The residue to notice first at this site is an aspartate: an acidic side chain at the edge of a patch that is otherwise largely greasy. It belongs to the PRC barrel domain of the ribosome maturation factor RimM from Prochlorococcus marinus, a protein that helps assemble the small ribosomal subunit. The binder is a 71-residue helical minibinder. Every structure and every binding effect described here was computed, and none was measured.

Target sequence: KEEFHLLELINLKVNTLENDKLNTIGKVINLENEKNNLLVIKLFKNQKEVFIPFVKEIVPIVDIKNNFIIINPPNGL

Starting binder: NLPDEDVELSDEEVRALVRLMRPFLAQTFSPEQLAEAESGTLSPEVRRRLRSILRPIYIMRRRQAAAAAAQ

Computed backbone of the complex, before any changes:
Amino acid sequence: KEEFHLLELINLKVNTLENDKLNTIGKVINLENEKNNLLVIKLFKNQKEVFIPFVKEIVPIVDIKNNFIIINPPNGL
Amino acid sequence: NLPDEDVELSDEEVRALVRLMRPFLAQTFSPEQLAEAESGTLSPEVRRRLRSILRPIYIMRRRQAAAAAAQ
Repeated sequence: KEEFHLLELINLKVNTLENDKLNTIGKVINLENEKNNLLVIKLFKNQKEVFIPFVKEIVPIVDIKNNFIIINPPNGL
Repeated sequence: NLPDEDVELSDEEVRALVRLMRPFLAQTFSPEQLAEAESGTLSPEVRRRLRSILRPIYIMRRRQAAAAAAQ
């Protein structure tokens, strides 16, 4: 049901919810691993690529129609 | 034990979230649409889209608040 293709995810704006505030921190650039279980995000602040597990606990909200995701990374980014 | 899937946002909660998250919402909605959301004059189609974006965010905020309160 929640399967996503790479083309749907590319360039989605990545946000975190901190202190009741949404911060746009980067964009999705890739979906990696043999089973598409790592989301690759390019951070705007330093242009570095970070990998996060593509699971509901870490990526609770994906809204392709409105071009954003909201993540809950365990150690921040 | 609240059923998160059944949460409906009140008009007051929508107005509060629009004010709180205006910079984020401005990526999708015009300044006029956001002003209309606060006044209750938003078209049904745009209002439905706004609520569809806000509802999951509201639920996420509630869960984070509940987790913090349990500390």

The aspartate is Asp20 of the target. Around it lie the target's Leu17, Leu22, Ile61, Phe68 and Ile70, which make up most of the greasy surface, with polar Asn15, Thr24 and Asn66 among them. The starting binder covered this area with two helices. From helix 1, Leu20 lay against Asp20, Met21 against Leu22, and Phe24 against Asn15, Leu22 and Phe68, while Gln27 hydrogen-bonded to Thr24. From helix 3, Arg49 hydrogen-bonded to Asn66, and Ile53, Pro56, Ile57 and Met60 covered the greasy residues. Arg61 paired with Asp20.

Each step below edited the incumbent, meaning the best design so far, and was compared with it.

Step 1: R61K

The edit replaced the binder's Arg61, near the end of helix 3, with lysine. It was predicted to be neutral, so the incumbent kept its arginine. Arg61 had rested on the target's Leu17 and formed a salt bridge with Asp20, and Lys61 was modelled doing both. The likely reason for the tie is that both side chains are long and positively charged, so either can answer an acidic residue while lying along a greasy one.

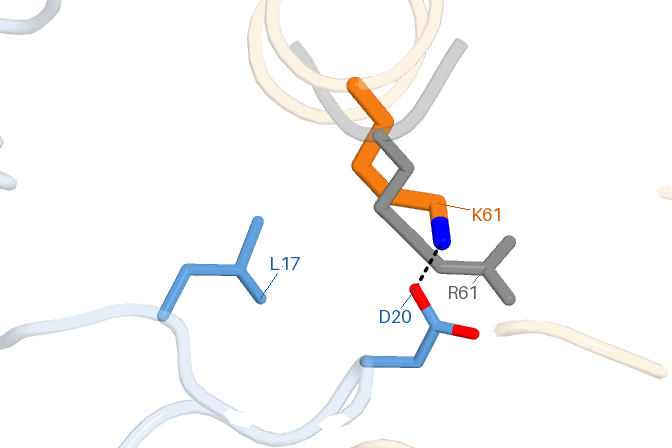
Close-up of R61K, with the old side chain in gray, the new one in orange and the target's Leu17 and Asp20 in blue. These views use one predicted model apiece and draw its polar contacts as dashes; the discussion ignores those that don't recur across predictions.

Step 2: I53A

This edit cut the binder's Ile53, in helix 3, back to alanine. It was predicted to be strongly deleterious and was dropped. Ile53 had covered the target's Asn66 and Phe68. With alanine there, the model no longer produced a binding arrangement it could trust, so no new contacts can be described. A plausible reading is that alanine is too small to fill the space the isoleucine had occupied against Phe68.

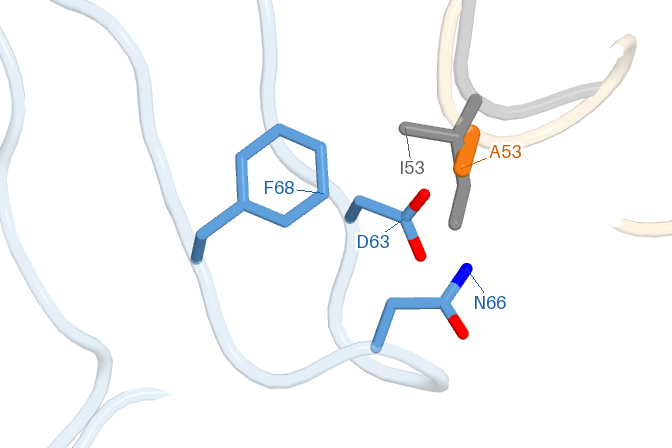
Close-up of I53A, with the variant laid onto the earlier design's pose and the target's Asp63, Asn66 and Phe68 shown.

Step 3: L20K and I53S

Two edits came together here: Leu20 in helix 1 became lysine, and Ile53 in helix 3 became serine. The pair was much less likely to bind than the incumbent, by the model, and neither edit was kept. Leu20 had sat against the target's Asp20, where a lysine might look attractive on charge alone. Ile53 had its place over Asn66 and Phe68, and serine is both small and polar. No reliable pose came back for the pair. The loss at position 53 fits what alanine did there, but the effect of L20K by itself remains unknown.

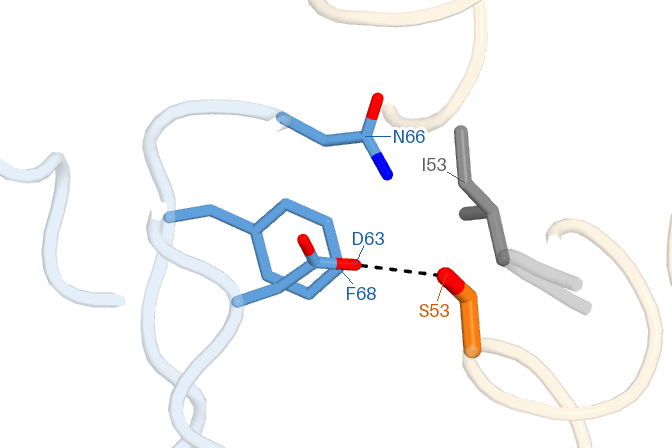
Close-up of I53S, with the target's Asp63, Asn66 and Phe68 shown.

Step 4: I53Y

The same isoleucine was now exchanged for a much larger, aromatic tyrosine. The edit was predicted to weaken binding greatly, and Ile53 stayed. This time there was a pose to examine, and it had shifted. Tyr53 hydrogen-bonded to the target's Asp63 in place of the old contacts with Asn66 and Phe68. Elsewhere, the binder's Thr28 gained a hydrogen bond to Asn66, Leu20 reached Lys21 and Met60 reached Asn72. In exchange, Gln27 lost its bond to Thr24, Arg49 lost its bond to Asn66, and Met60 lost Pro60. Tyrosine was probably too bulky for the isoleucine's place, and the new polar contacts did not make up for the change.

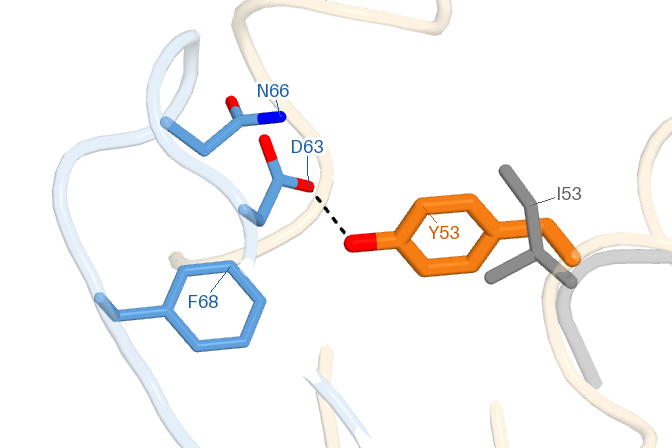
Close-up of I53Y, with the old binder laid onto the new pose and the target's Asp63, Asn66 and Phe68 shown.

Step 5: L20Y and T28L

Both edits fell in helix 1: Leu20 became tyrosine and Thr28 became leucine. Together they were predicted to be neutral, and the incumbent was left unchanged. Tyr20 kept the leucine's contact with the target's Asp20 and added a hydrogen bond to it. Thr28 had made only a marginal contact with Asn66, whereas Leu28 lay against Phe68. Against those gains, the binder's Met21 lost its contact with Leu22. The gains and the loss may have cancelled out, though the pair does not show what either edit did alone.

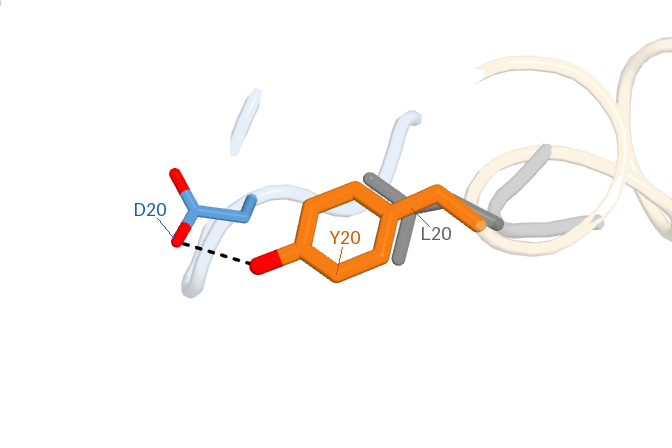
Close-up of L20Y, with the target's Asp20 shown.

Step 6: T28K and I57E

Here Thr28 in helix 1 became lysine and Ile57 in helix 3 became glutamate. The combination was expected to hurt binding badly, and it was rejected. Thr28 had little to lose, having only grazed the target's Asn66. Ile57, by contrast, had been in contact with Leu22 and Ile70, two greasy residues. The model gave no dependable pose for the variant. Putting a charged glutamate against that greasy pair is the likelier source of the trouble, but the two edits were not separated.

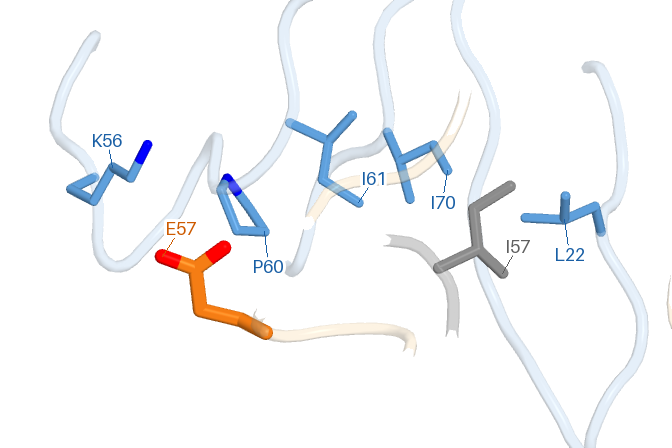
Close-up of I57E, with the variant laid onto the earlier design's pose and the target's Leu22, Lys56, Pro60, Ile61 and Ile70 shown.

Step 7: F24N and Q27E

Two helix 1 residues changed: Phe24 to asparagine and Gln27 to glutamate. The pair was predicted to be highly deleterious, so both original residues stayed. Phe24 had spread over the target's Asn15, Leu22 and Phe68, and Gln27 had hydrogen-bonded to Thr24. Neither set of contacts could be traced afterwards, because the modelled complex was no longer trustworthy. Asparagine is smaller and more polar than phenylalanine, which would suit Leu22 and Phe68 poorly. How much Q27E added cannot be told from this pair.

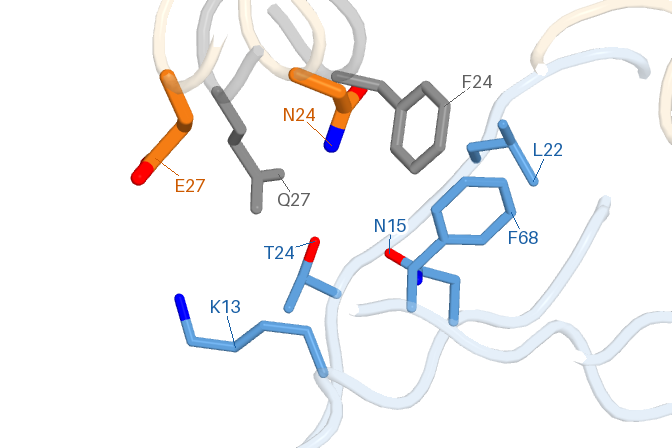
Close-up of F24N and Q27E, with the variant laid onto the earlier design's pose and the target's Lys13, Asn15, Leu22, Thr24 and Phe68 shown.

Step 8: I53N and M60I

Both edits were in helix 3: Ile53 became asparagine and Met60 became isoleucine. By the model, this version was far less likely to bind, and the incumbent stood. Ile53 had covered Asn66 and Phe68, while Met60 had reached across the target's Leu17, Pro60, Ile61 and Ile70. No pose worth interpreting emerged. Asparagine at 53 probably failed for want of greasy surface, in line with the other replacements tried there. M60I keeps the position greasy but changes its shape, and its own share of the loss is unresolved.

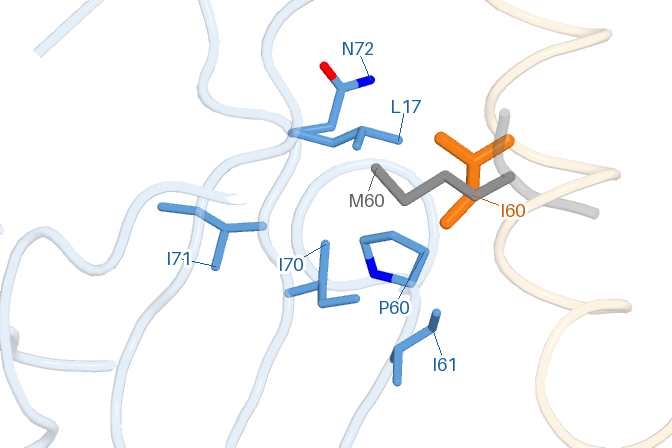
Close-up of M60I, with the target's Leu17, Pro60, Ile61, Ile70, Ile71 and Asn72 shown.

Step 9: F24N

This was the asparagine edit at Phe24 again, now without a change at Gln27. It was predicted to be severely deleterious on its own, and Phe24 was retained. The aromatic ring's contacts with the target's Asn15, Leu22 and Phe68 had no credible replacement in the model. So F24N was enough to cause a large predicted loss without any help from Q27E. The inference is the same as before: a small polar side chain is a poor substitute for a large aromatic one on this greasy surface.

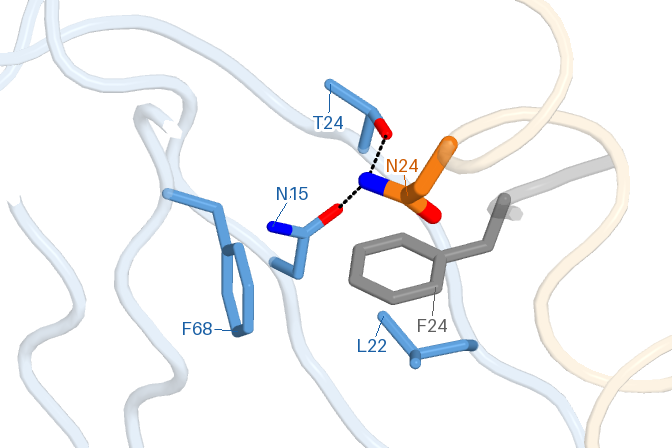
Close-up of F24N, with the target's Asn15, Leu22, Thr24 and Phe68 shown.

Step 10: P56N and R61T

Pro56 and Arg61, both in helix 3, became asparagine and threonine. Together the edits were expected to hurt a great deal, and neither was carried forward. Pro56 had sat against the target's Ile61. Arg61 had contacted Leu17 and held the salt bridge with Asp20, which uncharged threonine cannot form. The model offered no firm pose for the double variant. Losing the charge is one likely cost, but the pair does not say which edit mattered more.

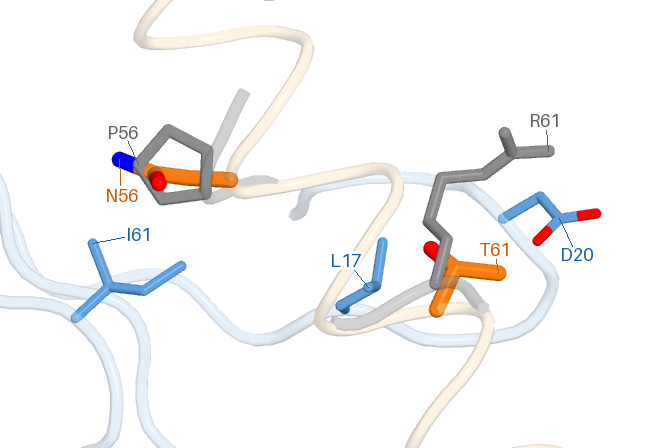
Close-up of P56N and R61T, with the variant laid onto the earlier design's pose and the target's Leu17, Asp20 and Ile61 shown.

Step 11: P56V

Pro56 was edited alone, to valine. The change was predicted to weaken binding drastically, and the proline remained. Its one listed contact was with the target's Ile61, and valine, also greasy, might have been expected to keep it. Instead, the predicted complex lost its reliability. The contacts do not explain so large an effect. Proline's rigid backbone may matter here as much as its greasy surface, but that is only a guess.

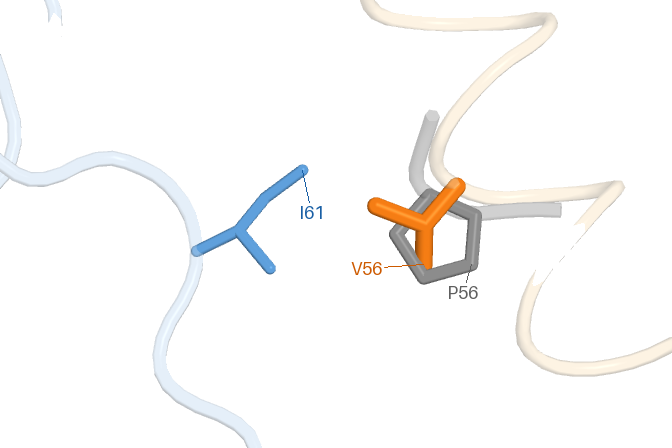
Close-up of P56V, with the variant laid onto the earlier design's pose and the target's Ile61 shown.

Step 12: F24S

Phe24 was edited once more, this time to serine. Binding was again predicted to be far weaker, so the phenylalanine stayed. Its partners were still the target's Asn15, Leu22 and Phe68, and no convincing arrangement was modelled with serine in its place. Serine is smaller still than asparagine and also polar, so the result agrees with the earlier one: this position seems to need greasy bulk.

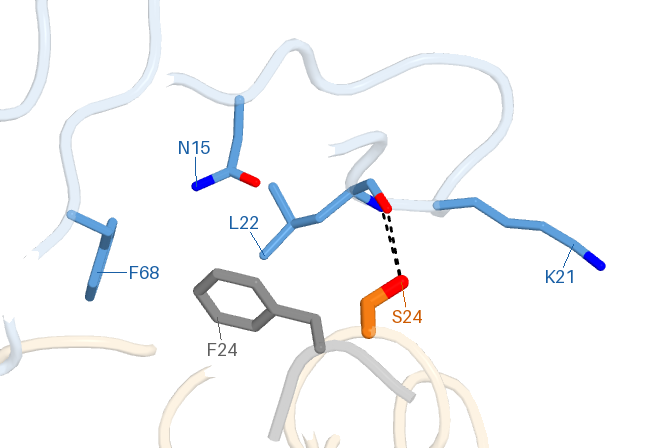
Close-up of F24S, with the target's Asn15, Lys21, Leu22 and Phe68 shown.

Step 13: M21Y and T28N

Two helix 1 edits were made together: Met21 to tyrosine and Thr28 to asparagine. The pair was predicted to strengthen binding, and the design carrying both became the incumbent. Met21 had touched only the target's Leu22. Tyr21 covered Leu17, Asp20, Lys21 and Leu22, and its side chain hydrogen-bonded to the backbone of Asp20. Thr28 had made slight contact with Asn66, while the side chain of Asn28 packed there and hydrogen-bonded to the backbone of Asn66. Gln64 of the binder also gained a hydrogen bond to the backbone of Leu17, and Leu20 lost its contact with Asp20. Tyrosine's larger surface and polar hydroxyl plausibly helped, but the credit cannot be divided between the edits.

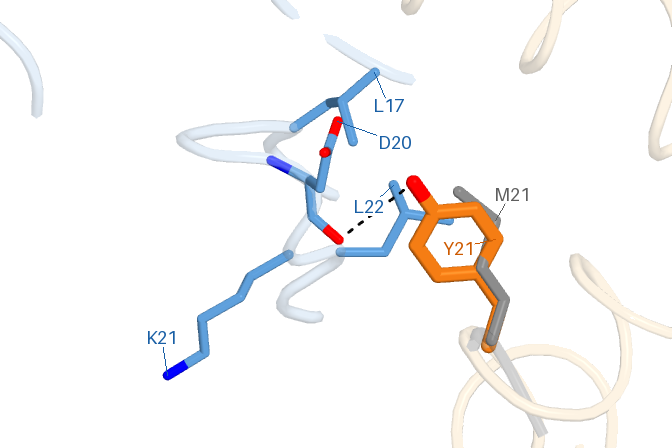
Close-up of M21Y, with the target's Leu17, Asp20, Lys21 and Leu22 shown.

Step 14: N28S and I57N

The newly adopted Asn28 became serine, and Ile57 became asparagine. This was predicted to be strongly deleterious, and the incumbent kept both residues. Asn28 had been packing on the target's Asn66 and hydrogen-bonding to its backbone, and Ile57 had been resting on Leu22 and Ile70. The variant gave no pose that could be relied on. A polar asparagine facing two greasy residues is a likely problem, as glutamate was at the same position, but both times a change at position 28 came along with it.

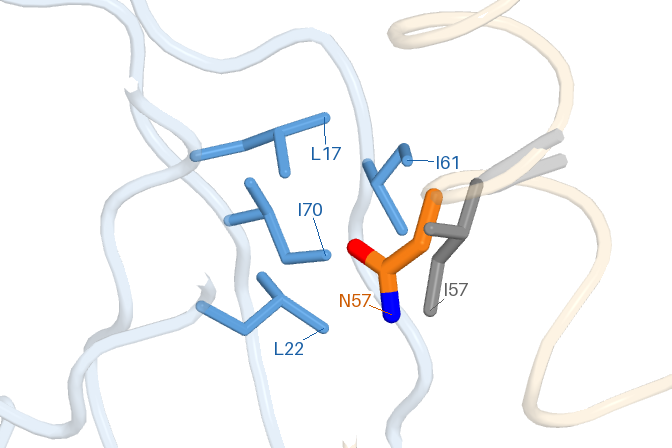
Close-up of I57N, with the variant laid onto the earlier design's pose and the target's Leu17, Leu22, Ile61 and Ile70 shown.

Step 15: R61H and Q64F

Near the end of helix 3, Arg61 became histidine and Gln64 became phenylalanine. The two edits together were much less likely to bind, by the model, and were set aside. In the incumbent, Arg61 contacted Asp20 and formed a salt bridge with it. Gln64 lay against the target's Leu17, with its side chain hydrogen-bonded to that residue's backbone. Phenylalanine cannot make such a side-chain hydrogen bond, and histidine is shorter and less reliably charged than arginine. Either could have contributed, and no dependable pose was available to decide between them.

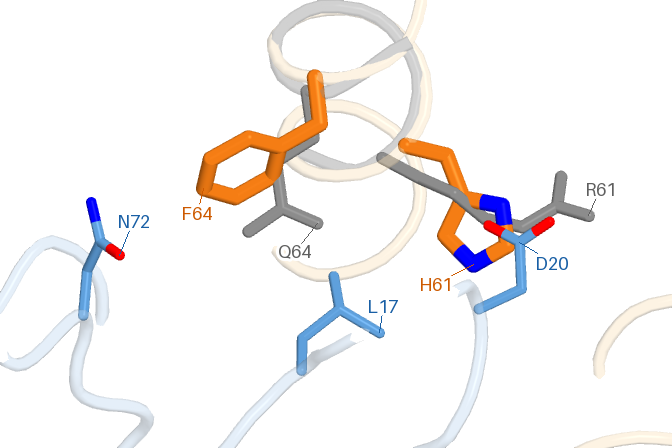
Close-up of R61H and Q64F, with the variant laid onto the earlier design's pose and the target's Leu17, Asp20 and Asn72 shown.

Step 16: R61K

The arginine-to-lysine edit returned, now in a binder carrying Tyr21 and Asn28. It was predicted to be beneficial, and Lys61 joined the incumbent. Arg61 had been in contact with Asp20 alone, through packing and the salt bridge. Lys61 kept the salt bridge and lay against the target's Leu17. In the original binder, arginine already touched Leu17 and the same swap was neutral, so the recovered greasy contact may account for the difference. That remains an inference from two comparisons.

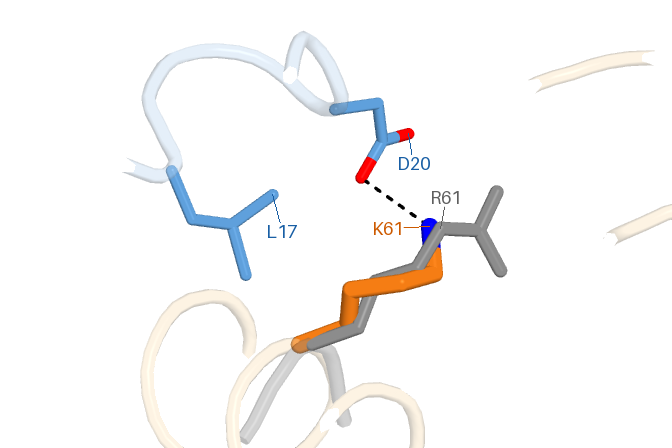
Close-up of R61K in the binder carrying Tyr21 and Asn28, with the target's Leu17 and Asp20 shown.

Step 17: M60L

Met60 in helix 3 was edited to leucine. The model rated the change neutral, so the methionine stayed. Met60 had contacted the target's Leu17, Pro60, Ile61 and Ile70, and Leu60 kept all of these except Ile70. Leucine is similar in size and just as greasy, which probably explains why so little changed.

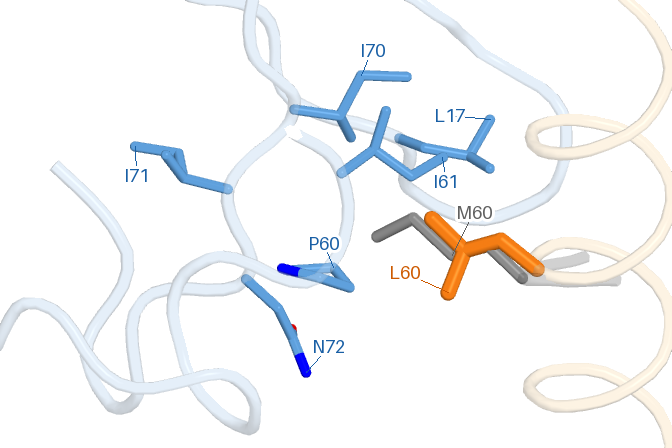
Close-up of M60L, with the target's Leu17, Pro60, Ile61, Ile70, Ile71 and Asn72 shown.

Where the design ended up

The best design was therefore the starting binder with M21Y, T28N and R61K. It was predicted to bind far better than the start, and its modelled interface was a confident one.

Final binder: NLPDEDVELSDEEVRALVRLYRPFLAQNFSPEQLAEAESGTLSPEVRRRLRSILRPIYIMKRRQAAAAAAQ

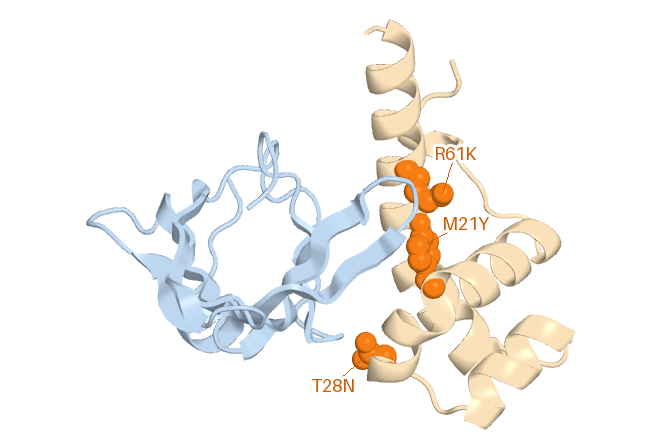
The whole final complex, with the target in pale blue, the binder in pale orange and the side chains that differ from the start as orange spheres.

What this target wants from a binder

The predictions favor a greasy core with polar contacts placed around it. Phe24 is the clearest case: asparagine and serine each failed there alone, so a large aromatic residue looks like the safe choice over the target's Leu22 and Phe68. Position 53 favors isoleucine. Alanine and tyrosine both failed alone, and serine and asparagine failed in company, so avoid going smaller, bulkier or polar there. Pro56 is best left alone, since even valine was predicted to be costly, for reasons the contacts do not show.

Ile57 probably needs to stay greasy against Leu22 and Ile70, though its polar replacements were only tried alongside other edits. Position 60 accepted leucine as well as methionine, while isoleucine was never tested by itself.

Around Asp20, the predictions favor a long, positively charged side chain at position 61. Lysine was as good as arginine at first and better once Tyr21 and Asn28 were in place. Threonine and histidine appeared only in failed pairs, so they are doubtful rather than excluded. Tyrosine at 21 and asparagine at 28 are worth keeping as a pair, since their separate contributions are unknown. Gln64 is worth keeping for its hydrogen bond to the backbone of Leu17, with the caution that its only replacement was tested together with another edit. Gln27 and Arg49 make polar contacts with Thr24 and Asn66, but how much they matter was never isolated.